# Mutating a nanobody against a Cytophagales DUF3892 domain-containing protein

Target sequence: MARRQVKCTTKDSMKEVTHVGGQDNYGIRFYESEPDAIHHIENGIHTYFTYADGHQAEVNVVIINGRKHLRTSSDGTTRNNLSKLPDC

Starting nanobody (VHH): QVQLQESGGGLVQPGGSLRLSCAASGSTFSINIMGWYRQAPGKQRELVAAIYRSGYTDYADSVKGRFTISRDNAKNTVYLQMNSLKPEDTAVYYCTALVRETQRDYWGQGTQVTVSS

Folding the sequences together gives this model.
Amino acid sequence: MARRQVKCTTKDSMKEVTHVGGQDNYGIRFYESEPDAIHHIENGIHTYFTYADGHQAEVNVVIINGRKHLRTSSDGTTRNNLSKLPDC
Amino acid sequence: QVQLQESGGGLVQPGGSLRLSCAASGSTFSINIMGWYRQAPGKQRELVAAIYRSGYTDYADSVKGRFTISRDNAKNTVYLQMNSLKPEDTAVYYCTALVRETQRDYWGQGTQVTVSS
């Protein structure tokens, strides 16, 4: 199990996150698809967070219109702070 | 398959500079991250710097402000400019490439950097 800081994302033409990238607590780089990250979260394989402006926020799986998405924790389902990260 | 060829290591005095180069060849379409790790004798391997396809860069705190990673996408080559070198920077430096979705790291053979007065 690793704790992964998401530092960048890749977005599609609809501005939806398709991949997440960054570094874990062991210093290992990662770059993986959103479905793989969802799988890792739902099965307790890895945890993911963002860090900005002195704040750490957990990345969770949420359901929006019947589809699973990644979102940061404290902003509920309406914000998409992940899509605002730098491009990978 | 990806092949990585490093160059630029050597012996340098404290405060000096070196520039490492790493050229990638083979199936380079699938590379999303290139970067450098280092390992000193008796220590764990550590990330030094990484650069993503988009140009996003990340650095270890210990080298931030002294090292600069850059990429020539046309040549599939990554560079590490190392300034203000310290004896603590002495290590074997490995070029790495992370392949998308397989999470397979490809590694170069390593190049020795020695900083000694």

The site spans target strands carrying Lys7, Cys8, Gly21 to Gln23 and Gly27 to Tyr31, along with loop residues including Pro86 to Cys88. Nanobody numbering is sequential along the chain. All structures and outcomes here come from a prediction model, and no binding has been measured. Each variant is compared with the parent, the best design so far.

## 1. Y52L+D58K

Both mutations lie in the binder's CDR2. Tyr52 packs against target Cys8, Gly21 and Cys88 and hydrogen-bonds to the Gly22 backbone, while Asp58 forms a salt bridge with target Lys7.

The prediction for Y52L+D58K is a far worse binder, and the parent stays. The model cannot place the variant reliably. Losing the ring and facing Lys7 with a like charge could each hurt, but this variant cannot separate them.

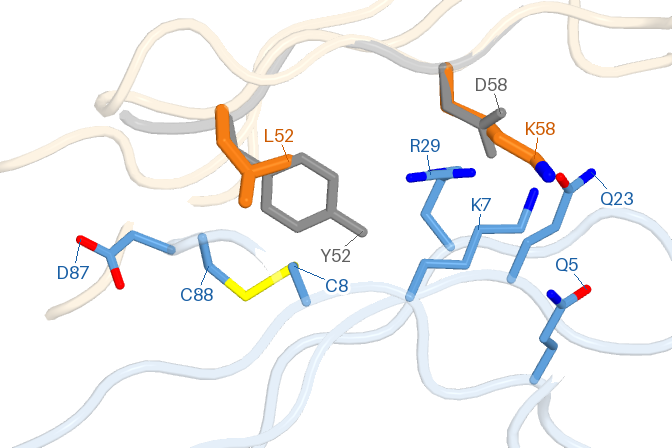
Y52L+D58K laid onto the parent's pose near target Lys7, Cys8, Gln23 and Cys88, with old side chains gray, new ones orange and target residues blue. The close-ups each come from a single predicted structure, whose polar contacts are dashed; the description keeps to bonds found in a majority of the models.

## 2. T102I

Binder Thr102, in CDR3, has no consistent contact with the target.

T102I is predicted to leave the binder about equally potent, so it is not kept. Isoleucine finds no partner either, which probably explains the indifference. Elsewhere, binder Leu47 stops packing against target Gln23.

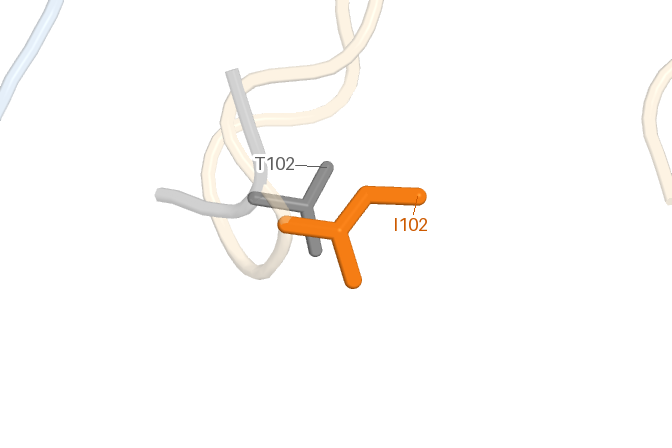
T102I, with no target residue close enough to draw.

## 3. Y52V

This mutation puts a small, branched side chain in place of the binder tyrosine that lies against target Cys8, Gly21 and Cys88.

The Y52V complex is predicted to be far less tight than the parent's, and the mutation is dropped. No dependable pose emerges. Valine is probably too short to cover the same surface, and it has no hydroxyl for hydrogen bonding.

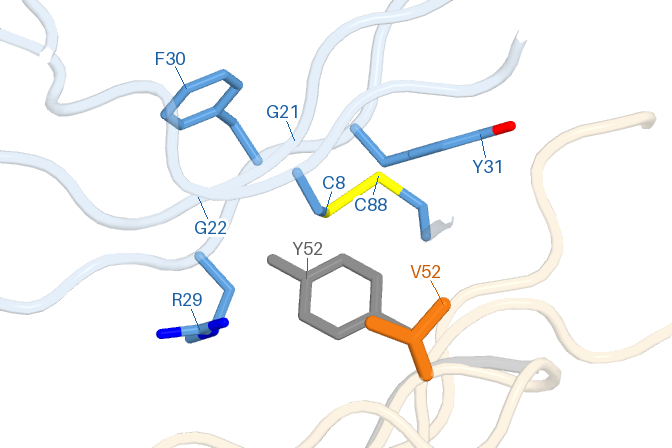
Y52V laid onto the parent's pose near target Cys8, Gly21, Gly22 and Cys88.

## 4. Y52L

Leucine now replaces binder Tyr52, the partner of target Cys8, Gly21, Gly22 and Cys88, with Asp58 left intact.

The binder is expected to engage the target far less readily, and the parent stands. Its placement is again uncertain. Y52L alone is therefore enough for a loss like that of variant 1, suggesting that hydrophobic bulk cannot substitute for tyrosine's flat ring and hydroxyl.

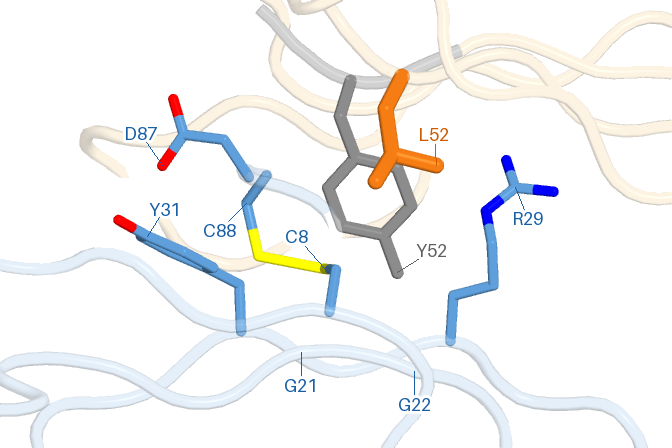
Y52L beside target Cys8, Gly21, Gly22 and Cys88.

## 5. N32D

Binder Asn32, in CDR1, packs against target Tyr31. Aspartate has nearly the same shape and a negative charge.

Introduced into the binder, N32D improves the predicted affinity, and this variant becomes the parent. Asp32 still packs against Tyr31, so the contacts do not explain the gain. A longer-range attraction to target Arg29 is one possibility.

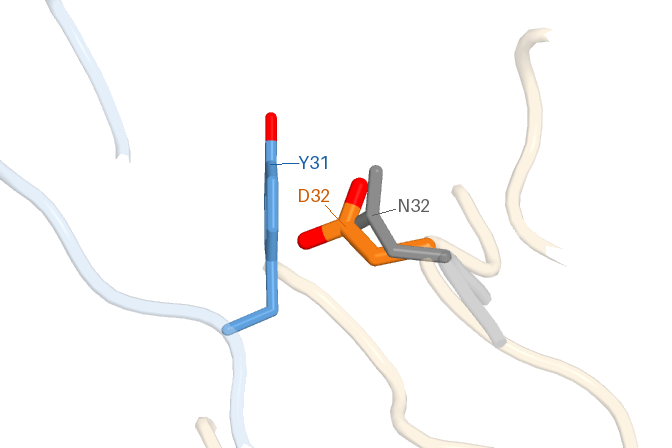
N32D beside target Tyr31.

## 6. M34F+L98Y

Binder Met34, in CDR1, has no regular target contact. Binder Leu98, in CDR3, now only grazes target Arg29 and Tyr31.

Per the model, binding moves sharply upward, and both mutations are carried forward. Tyr98 packs against target Tyr31, while Phe34 stays out of the interface. Binder Leu47 gains packing against target Arg29 and a backbone hydrogen bond with Gly27, and binder Asp58 gains a hydrogen bond to target Gln23. Meanwhile, binder Asp32 leaves Tyr31, and binder Tyr52 loses its hydrogen bonds to the target backbone at Gly22 and Phe30.

Ring-on-ring packing may help, but Phe34 could also reposition the loops from within. Neither mutation can take the credit alone.

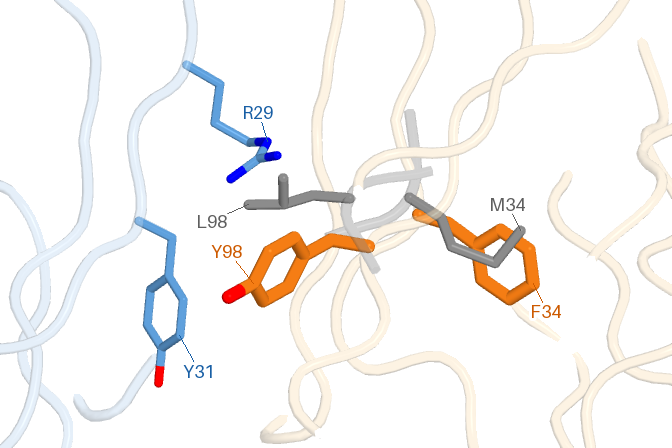
M34F+L98Y, shown with target Arg29 and Tyr31.

## 7. D32E

Binder Asp32 has no lasting target contact in the current parent. Glutamate extends the same charge by one carbon.

The model marks D32E as probably neutral, and Asp32 stays. Glu32 just brushes target Tyr31, and binder Ser54 stops packing against target Asp87. This position seems peripheral enough to accept either acid.

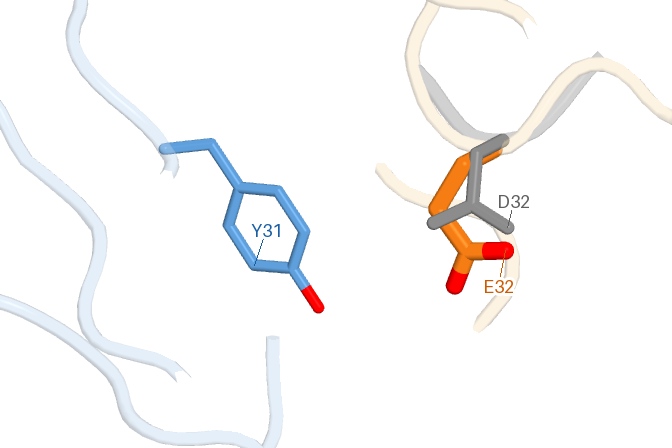
D32E near target Tyr31.

## 8. D58H

Binder Asp58 lies against target Lys7 and Gln23, forming a salt bridge with the first and a hydrogen bond with the second.

D58H is predicted to make the binder far less potent, and it is set aside. The model settles on no convincing arrangement. Histidine is bulkier and lacks the negative charge, so it probably cannot pair with Lys7 as the carboxylate does.

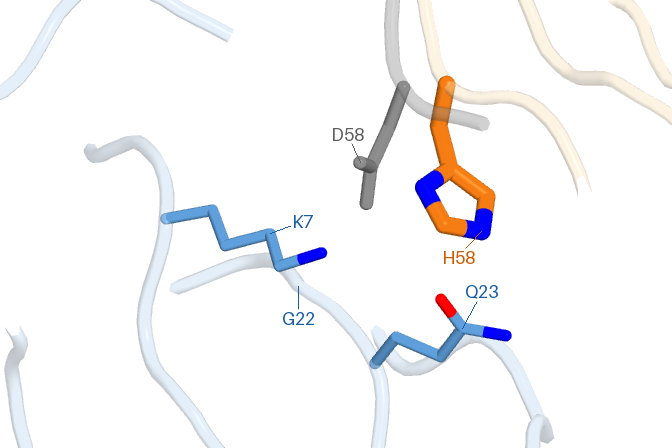
D58H beside target Lys7, Gly22 and Gln23.

## 9. I33F

Binder Ile33, in CDR1, packs against target Arg29 and Tyr31. Phenylalanine puts a larger, rigid side chain there.

The modelled I33F complex is far less tight than the parent's, so the parent is unchanged. The variant has no trustworthy pose. The ring may be too large for the space beside these target residues.

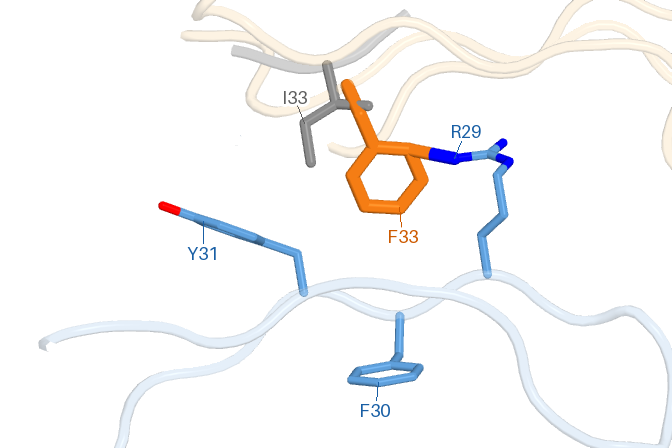
I33F beside target Arg29, Phe30 and Tyr31.

## 10. Y52N

In this parent, binder Tyr52 packs against target Cys8, Tyr31 and Cys88. Asparagine offers a small polar group instead.

With Y52N, the binder is expected to bind far less readily, and Tyr52 is retained. No reliable pose is found. Valine, leucine and asparagine all fall short, which points to a need for the broad ring, although no other aromatic residue is tested here.

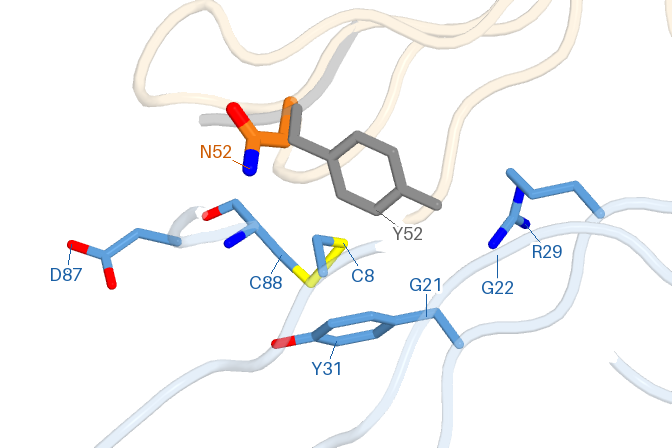
Y52N laid onto the parent's pose near target Cys8, Tyr31 and Cys88.

## 11. Y98R

Binder Tyr98 rests against target Tyr31. Arginine is longer, more flexible and positively charged.

Y98R gives a severely compromised predicted affinity and is not kept. Arg98 hydrogen-bonds to the Tyr31 backbone in place of the ring packing. Binder Asp32 returns to Tyr31, and binder Tyr52 regains its hydrogen bonds to target Gly22 and Phe30. However, binder Tyr37, Leu47 and Asp58 lose theirs to target Arg29, Gly27 and Gln23, respectively.

This largely reverses the shift seen in variant 6, suggesting that Tyr98 helps hold the favored arrangement. Repulsion from target Arg29 may add to the cost.

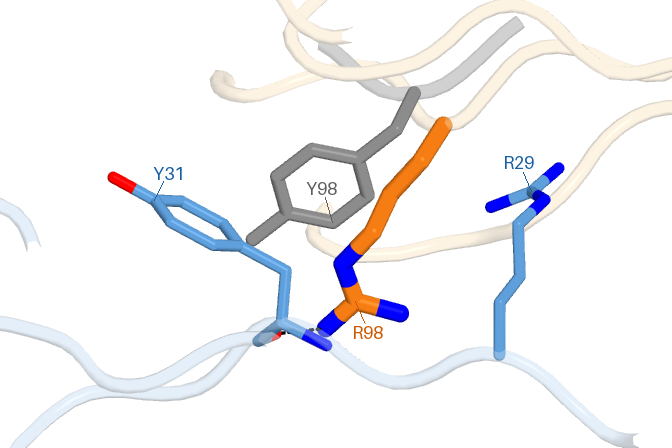
Y98R beside target Arg29 and Tyr31.

## 12. D105E

Binder Asp105, in CDR3, forms a salt bridge with target Arg29. Glutamate keeps the charge and lengthens the side chain.

Modelled binding moves steeply downward, and Asp105 stays. The variant cannot be positioned with confidence. Charge alone appears insufficient, perhaps because the extra carbon misplaces the carboxylate or disturbs the base of the loop.

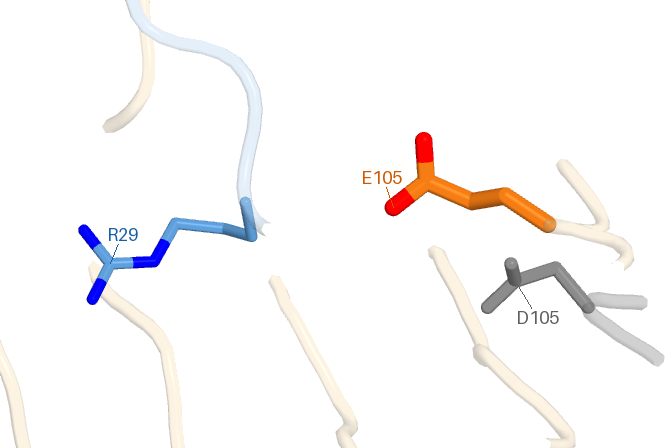
D105E beside target Arg29.

## 13. I33D

Aspartate replaces binder Ile33, putting a short acid where a hydrophobic side chain meets target Arg29 and Tyr31.

The model rates I33D as probably a better binder, and it becomes the parent. Asp33 touches both residues only lightly. Binder Ser54 gains packing against target Cys88, and binder Arg100 gains a hydrogen bond to the Cys88 backbone, while Ser54 loses its own. Binder Tyr52 and Tyr56 stop packing against target Tyr31 and Cys88, respectively.

A compact negative group may suit the neighborhood of Arg29. Asp33 forms no salt bridge, though, so the contacts explain the gain only in part.

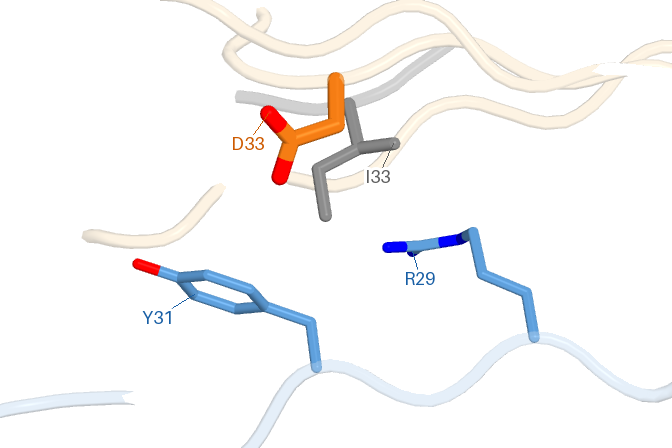
I33D beside target Arg29 and Tyr31.

## 14. D33G

Glycine removes the side chain of binder Asp33, which skims target Arg29 and Tyr31.

D33G is predicted to render the binder far less potent, so Asp33 remains. The pose becomes uncertain. Lost charge cannot be the whole reason, since uncharged isoleucine supports a pose. Glycine may leave a gap or make CDR1 too flexible.

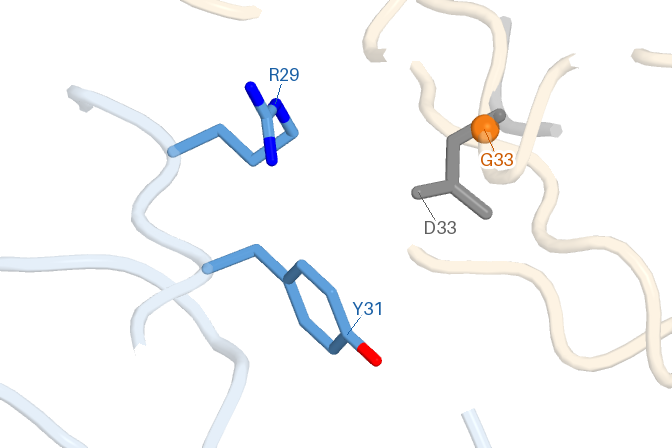
D33G near target Arg29 and Tyr31.

## 15. D58N

Binder Asp58 still pairs with target Lys7 and hydrogen-bonds to target Gln23. Asparagine keeps the size but removes the charge.

The D58N complex is computed to be far less tight, and the parent is kept. Asn58 packs against Lys7 and hydrogen-bonds to both partners, but the salt bridge is gone, as is the backbone hydrogen bond from binder Tyr59 to Gln23. Together with D58H, this suggests that the negative charge itself matters.

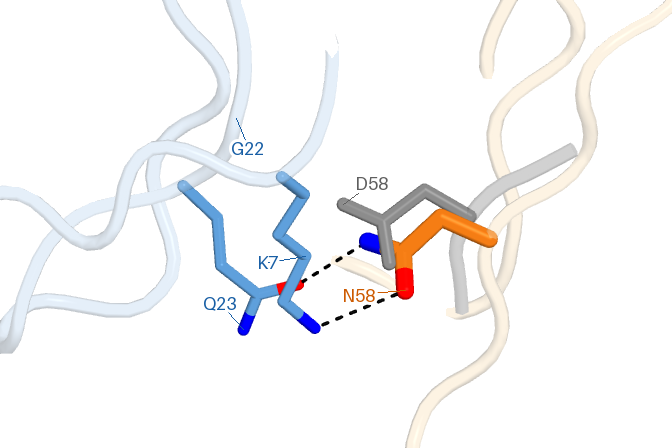
D58N beside target Lys7, Gly22 and Gln23.

## 16. Y56F

Binder Tyr56, in CDR2, packs against target Lys7, Cys8 and Pro86. Phenylalanine lacks only its hydroxyl.

With Y56F, the binder is expected to bind about as before, and the mutation is not adopted. Phe56 packs against the same residues, so the ring probably does the work.

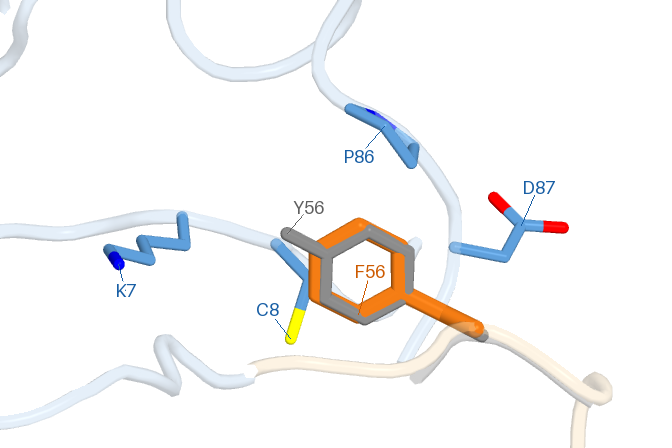
Y56F beside target Lys7, Cys8, Pro86 and Asp87.

## The best design

The best design is variant 13, which carries N32D+I33D+M34F+L98Y. It is predicted to bind far better than the starting nanobody, with a confidently modelled interface.

Final sequence: QVQLQESGGGLVQPGGSLRLSCAASGSTFSIDDFGWYRQAPGKQRELVAAIYRSGYTDYADSVKGRFTISRDNAKNTVYLQMNSLKPEDTAVYYCTAYVRETQRDYWGQGTQVTVSS

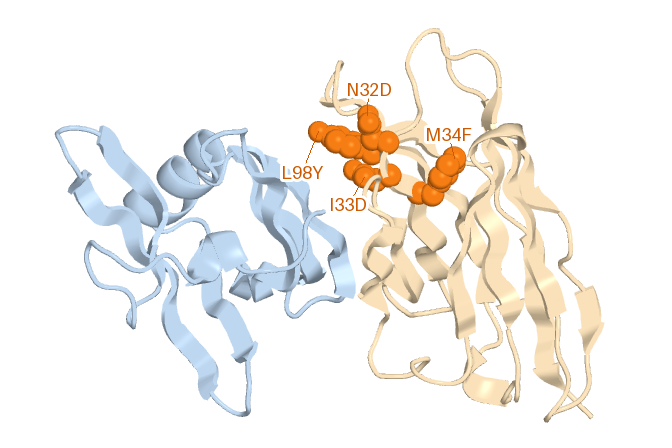
The whole final complex, with the target pale blue, the binder pale orange and side chains that differ from the start as orange spheres.

## What this target wants

The predictions favor short acids opposite the target's positive residues: binder Asp58 against Lys7 and binder Asp105 against Arg29. They also favor aromatic packing, with binder Tyr52 on target Cys8 and Cys88, tyrosine or phenylalanine at 56 on target Lys7, Cys8 and Pro86, and Tyr98 on target Tyr31, alongside the Phe34 introduced with it. Binder position 33 does best with aspartate, 32 accepts either acid, and 102 takes threonine or isoleucine.

Binder Tyr37, Leu47, Ser54, Tyr59 and Arg100 complete the modelled interface, often through backbone hydrogen bonds, but are not tested by mutation. The predictions argue against small or aliphatic replacements at 52, removing the charge at 58, lengthening the acid at 105, arginine at 98, and phenylalanine or glycine at 33.